Substitutions in a minibinder against a Delftia nitrile hydratase beta subunit domain-containing protein

Target sequence: MPAMPIDPTHPKHTVHQRVVAGFAGHWKAHGDKYPQRFRLPPEELYHLDHVMHKGEHPGTMWGVPLDADPNTRGEMIAIDGTVVSIAPADPAPAA

Starting binder sequence: LLNKRKFTKKDYKEFFNSWLSDGKSHIDEVADGNIDFDLDESKRFLISMFKNSKSLAKKKYEGIDDKKMERERKKIMKILVKKFKKDLGL

Predicted structure:
């Protein structure tokens, strides 16, 4: 069965889950450290901010800045400055 | 820039509410199996989250009382630890 279409209301496929995976991976890879920041398409940042209900401190998740960047599909900037992709998975290639 | 903004009573409330909410979100991800952390790892993770959040706030605001922040952090951490134990069956 090919990958199901992204449902923006489904928690497993949200930008929230991609950022969570970024945190967990970074924690394990970098000795219990947080990344510097995330860069997200503006529409995804907007969605994440509304899901998180951040009040007057928008633009962060779990204490880490989220930057809007119209030229990315999703990036995590690691503590050492390495850019790690957190872009959504591409659709399955045509057979 | 000439002045940082003052950190008001409303800012404290929003800061602590945000950390409590984010802390619960982290614990939910652990409980759902999306993050493989035990209690001690989650406590370290949550403390790091608080420290990062405070550091970001200090870049934009002045007048943040570190004793008040630490006092409230300890109170909220007790809530988060209780949630972790409840949700993870400890």
């Amino acid at each position: 069965m090919p990958a199901m279409p992204i449902d923006p209301t489904h928690p497993k496929h949200t930008v929230h889950q991609r950022v969570v995976a970024g945190f967990a991976g970074h924690w394990k890879a970098h000795g219990d450290k947080y990344p510097q920041r995330f860069r997200l398409p503006p529409e995804e940042l907007y969605h994440l901010d509304h899901v998180m209900h951040k009040g007057e401190h928008p633009g962060t998740m779990w204490g880490v800045p989220l930057d809007a960047d119209p030229n990315t599909r999703g990036e995590m900037i690691a503590i050492d400055g390495t850019v790690v992709s957190i872009a959504p998975a591409d659709p399955a290639p045509a057979a | 820039l000439l002045n940082k903004r003052k950190f008001t009573k409303k800012d404290y409330k929003e800061f602590f509410n945000s950390w409590l909410s984010d802390g619960k979100s982290h614990i939910d991800e652990v409980a759902d199996g999306n993050i493989d952390f035990d209690l001690d790892e989650s406590k370290r993770f949550l403390i790091s989250m608080f420290k990062n959040s405070k550091s970001l706030a200090k870049k934009k605001y002045e007048g943040i009382d570190d004793k008040k922040m630490e006092r409230e952090r300890k109170k909220i951490m007790k809530i988060l630890v209780k949630k972790f134990k409840k949700d993870l069956g400890l």

The site combines the target's helical residues H16, V20, F23 and W27 with loop residues D32, Y34, E56 and W62. The binder meets it with two helices and the loop between them. Its first helix lies against target W62, its loop touches target V20, W27 and K28, and its second helix places F45 among the target's F23, W27, Y34 and W62.

All structures and binding outcomes here are computed, and none has been checked by experiment. Each variant is compared with the parent sequence, meaning the best design up to that point. Residues belong to the binder unless marked as the target's.

The first variant is S25→Q, in the first helix, where the serine only grazes target H16 and W62. The substitution is predicted to weaken binding greatly. The glutamine brushes target H16, Q17 and V20, and the binder shifts, with H26 and E29 both leaving target W62. The longer side chain may not fit without displacing its helix.

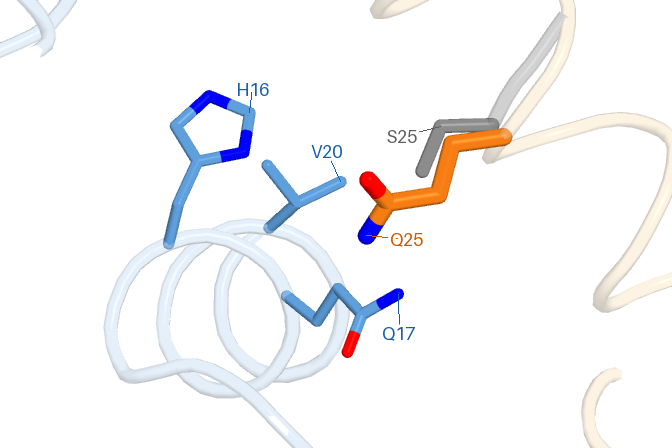
S25→Q near target H16, Q17 and V20, with the old binder laid onto the new pose, the old side chain gray, the new one orange and target residues blue. Dashes in these pictures mark polar contacts in a single prediction; the discussion ignores those that don't recur across predictions.

D11→Y replaces a first-helix aspartate that has no lasting contact with the target. This variant scores far below the parent sequence. The model finds no reliable placement for it, and the contacts do not explain why.

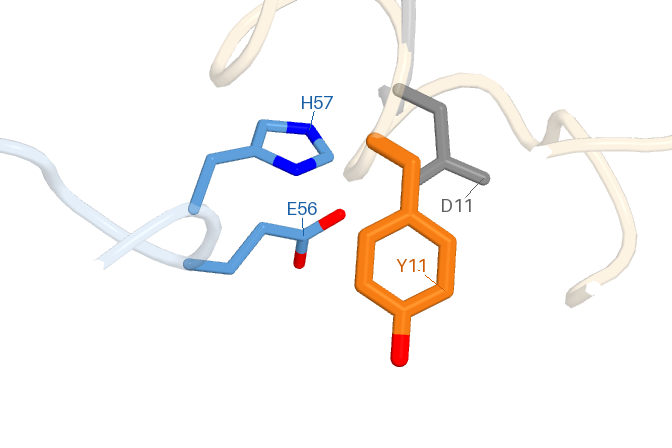
D11→Y laid onto the parent's pose, with target E56 and H57.

S25→Y puts an aromatic ring in place of the serine beside target H16 and W62. By the model, the variant is much less likely to bind. No convincing arrangement of the complex emerges, which would fit a shortage of room at position 25.

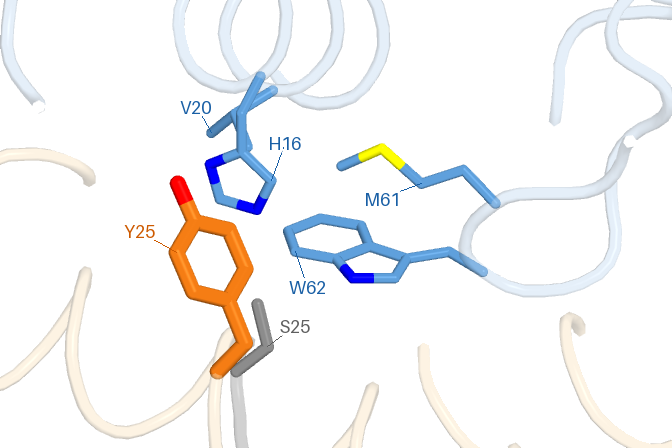
S25→Y laid onto the parent's pose, with target H16, V20, M61 and W62.

In the binder's loop, F37→W enlarges a ring that rests on target W27 and K28. Predicted binding falls sharply. The tryptophan keeps target W27 but trades K28 for A24, while S21 gains a hydrogen bond to the backbone of target M52. The bulkier ring probably sits less comfortably against this target helix.

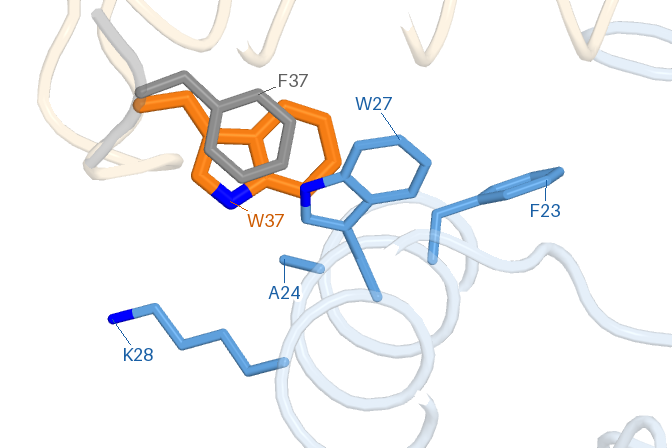
F37→W with target F23, A24, W27 and K28.

D22→Y removes a first-helix aspartate that lies against target W62 and hydrogen bonds to its backbone. The change is predicted to diminish binding severely. The model cannot place the variant with confidence. A short polar side chain may suit this approach to the target's backbone better than a large ring.

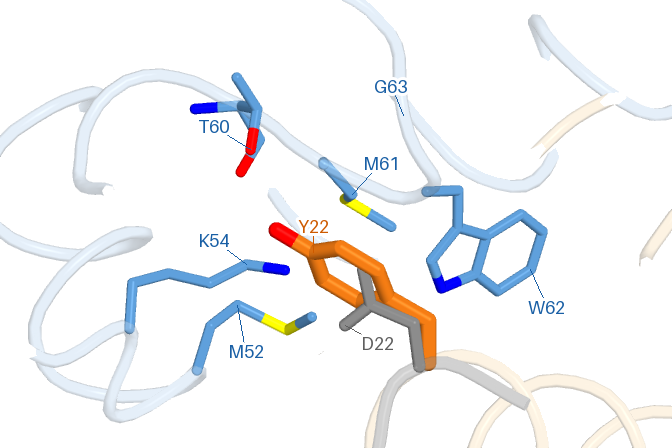
D22→Y laid onto the parent's pose, with target M52, K54 and T60 through G63.

R44→V alters the second helix, where the arginine lies on target W27 and forms a salt bridge with target D32. The variant scores well below the parent sequence. Valine still touches target W27 but cannot pair with the aspartate, and F45 loses both its packing and its backbone hydrogen bond with target Y34. The missing charge is a likely cause, and valine's poor fit in helices may add to it.

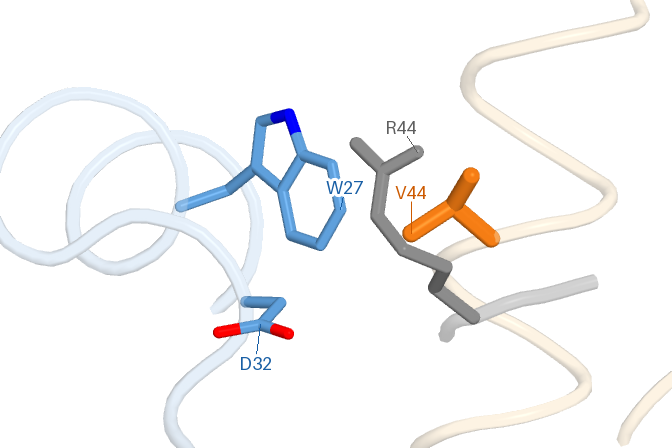
R44→V with target W27 and D32.

S18→R lengthens a first-helix residue that makes no persistent target contact. It is predicted to boost binding. The arginine lies against target H57 and hydrogen bonds to target T60, so its reach apparently brings in a stretch of loop that the serine leaves unused. This variant becomes the parent sequence.

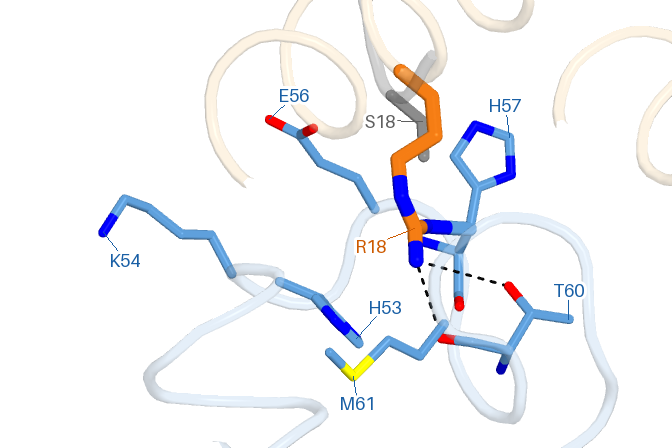
S18→R with target H53, K54, E56, H57, T60 and M61.

One helical turn along, S21→K replaces another serine with no steady partner on the target. The model rates this variant more likely to bind than its parent. The lysine forms a salt bridge with target E56, and R18 moves from target H57 to pair with E56 too and rest on target P58. Two positive charges around this glutamate seem to outweigh the loss of S25 packing on target W62 and of a hydrogen bond from E29 to target H16. The parent sequence now carries both R18 and K21.

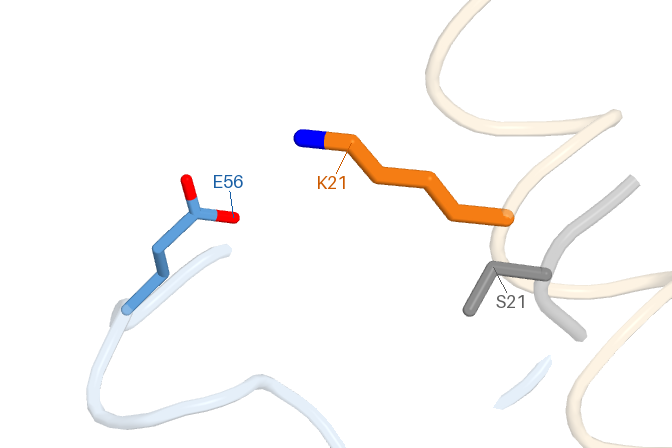
S21→K with target E56.

S25→Q is tried on this new parent, in which the serine hydrogen bonds to target W62. The result scores far below the parent sequence. Glutamine bonds to target H16 instead, E29 leaves target W62, and R18 loses target E56 and P58. As before, the extra length appears to unsettle the first helix.

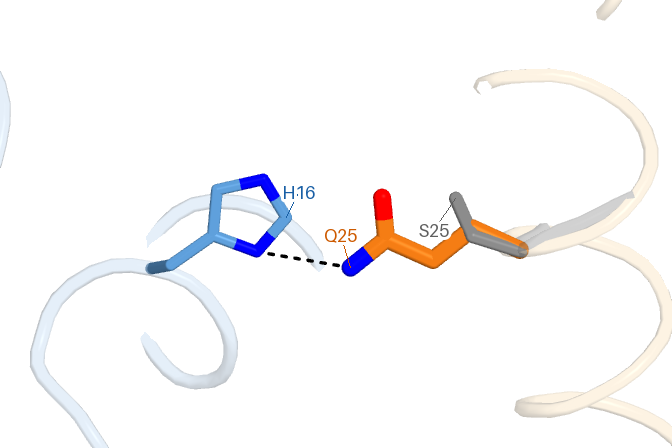
S25→Q with target H16, the old binder laid onto the new pose.

In the second helix, S53→K replaces a serine in faint contact with target G63. Binding is predicted to weaken. The lysine packs against that glycine and E29 gains a hydrogen bond to target H16, but R18 leaves target P58. The lysine finds no charged partner, though the contacts offer no clear reason for the decline.

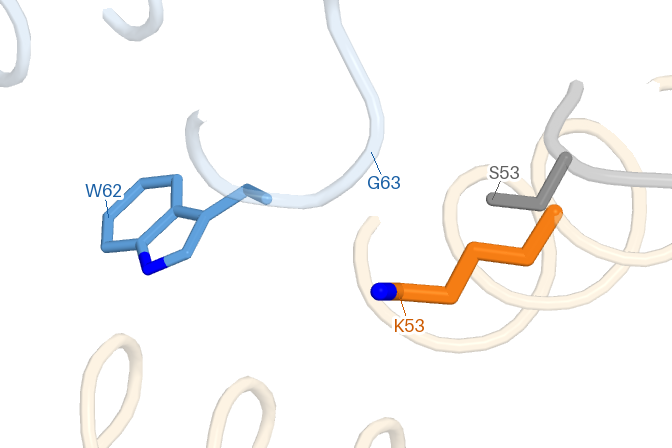
S53→K with target W62 and G63.

H26→V exchanges a first-helix ring that leans on target W62 for a small branched side chain. This variant is less likely to bind, by the model. Valine still touches the tryptophan, but R18 loses target P58 and F45 loses its backbone hydrogen bond to target Y34. Histidine's flat ring may be the better match for the tryptophan.

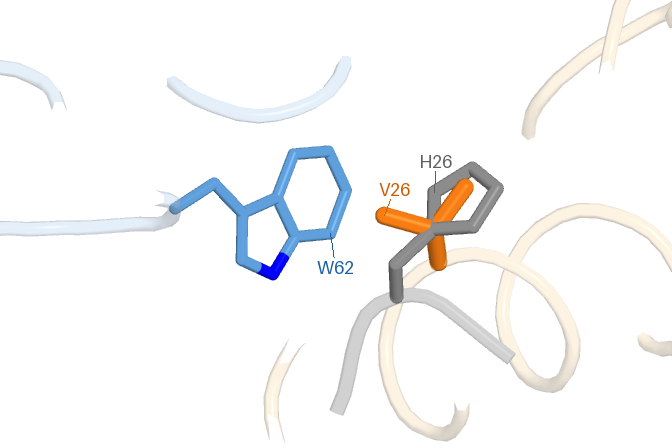
H26→V with target W62.

F37→T takes away the loop phenylalanine, which in this parent rests on target W27. It scores below the parent sequence. Threonine makes no lasting contact and the binder shifts: F15 reaches target G63 and W19 reaches target Y34 and W62, while R18, S25 and E29 each lose a contact. Together with the tryptophan variant, this suggests that a ring of phenylalanine's size helps hold the binder in position.

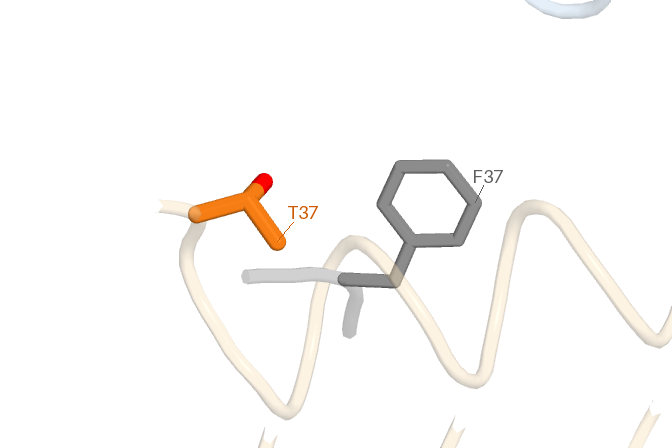
F37→T with the old binder laid onto the new pose and no target residue near enough to draw.

D22→M swaps the aspartate, which here packs against target W62, for a flexible nonpolar side chain. The model predicts a large loss of binding. Methionine keeps the contact with the tryptophan, but R18 comes away from target E56 and P58. Like tyrosine, it is larger and uncharged, so either size or charge could be what matters.

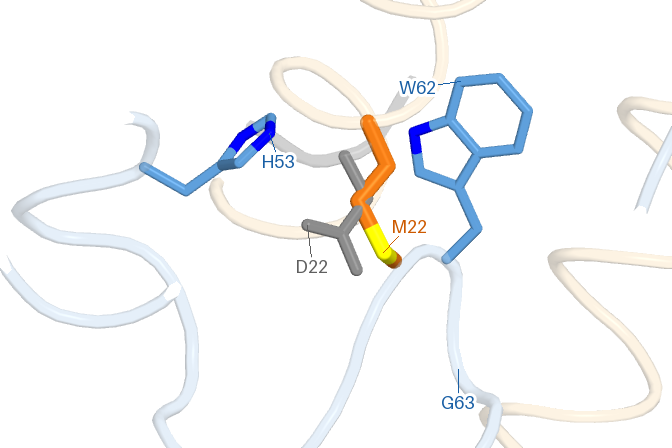
D22→M with target H53, W62 and G63.

S25→R puts a long, charged side chain where serine hydrogen bonds to target W62. The variant is predicted to be far less likely to bind. Arginine lies on target H16, and although D22 gains a hydrogen bond to target W62, H26 loses that tryptophan and E29 loses target V20. Amide, aromatic and basic replacements have all fared badly here, pointing to size as the shared problem.

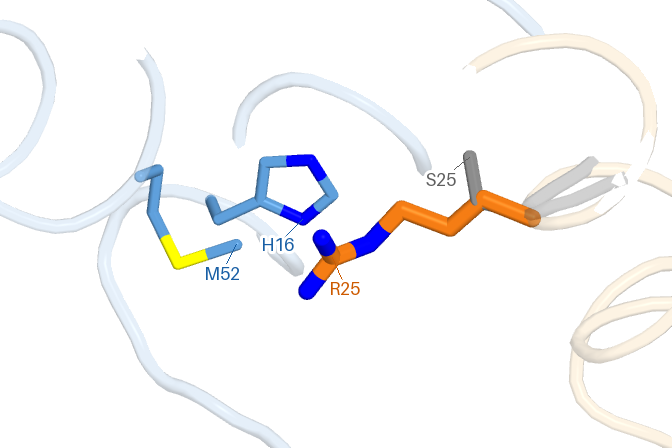
S25→R with target H16 and M52, the old binder laid onto the new pose.

R44→L places a helix-friendly hydrophobic residue where arginine contacts target W27 and D32. Predicted binding drops steeply. Leucine keeps the packing on the tryptophan and, like valine, gives up the salt bridge. Because leucine suits a helix well, the lost pairing with target D32 is the likeliest explanation for both results.

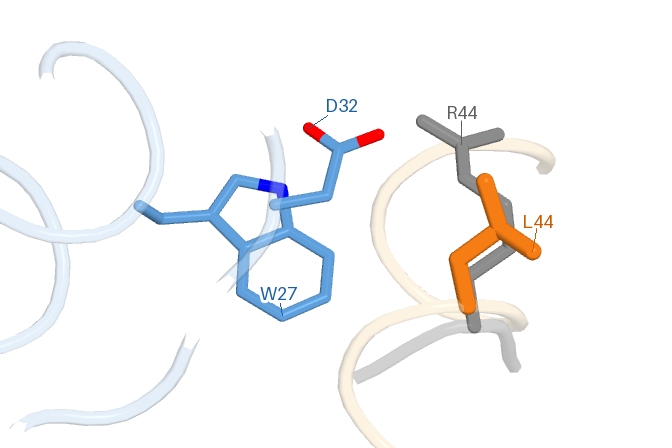
R44→L with target W27 and D32.

N52→W replaces a second-helix asparagine that hydrogen bonds to the backbone of target G63. The substitution is predicted to diminish binding. Tryptophan packs on target Y34 and Q36, but the backbone bond is gone and R18 loses target E56 and P58. The added surface apparently does not make up for those contacts.

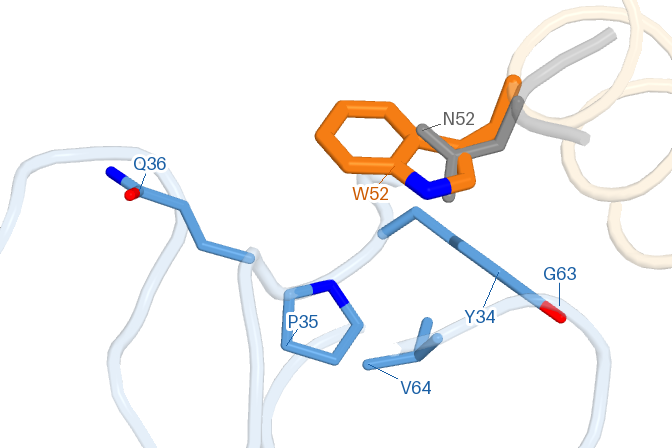
N52→W with target Y34, P35, Q36, G63 and V64.

The best design overall carries S18→R and S21→K. It scores far above the starting binder, and its interface is predicted with confidence.

Final binder sequence: LLNKRKFTKKDYKEFFNRWLKDGKSHIDEVADGNIDFDLDESKRFLISMFKNSKSLAKKKYEGIDDKKMERERKKIMKILVKKFKKDLGL

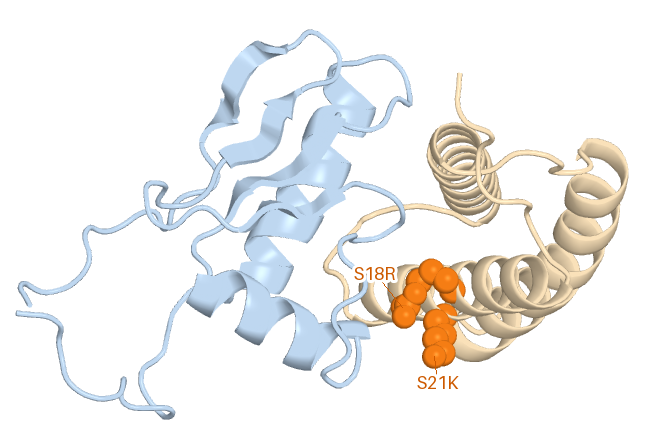
The whole final complex, with the target pale blue, the binder pale orange and the side chains that differ from the start as orange spheres.

The predictions favor a binder that covers the target's aromatic residues and pairs with the acidic residues on either side. Target W62 is surrounded by D22, S25, H26, E29, I35, F45 and M49, while F37, R44, F45 and S48 cover target W27. F45 touches all four aromatics at the site, although it was never varied. Long, positive side chains are favored at 18 and 21, facing target E56, and arginine at 44, facing target D32.

Elsewhere the model prefers a small serine at 25, a short acidic aspartate at 22, histidine's ring at 26, phenylalanine at 37, and an asparagine at 52 that can bond to the target's backbone. It disfavors added bulk at 22, 25 and 52, either tryptophan or threonine at 37, a hydrophobic residue at 44, tyrosine at 11 and lysine at 53. Both predicted gains come from giving an unengaged position a side chain that reaches a polar partner, while every replacement of a residue already touching the target scores lower.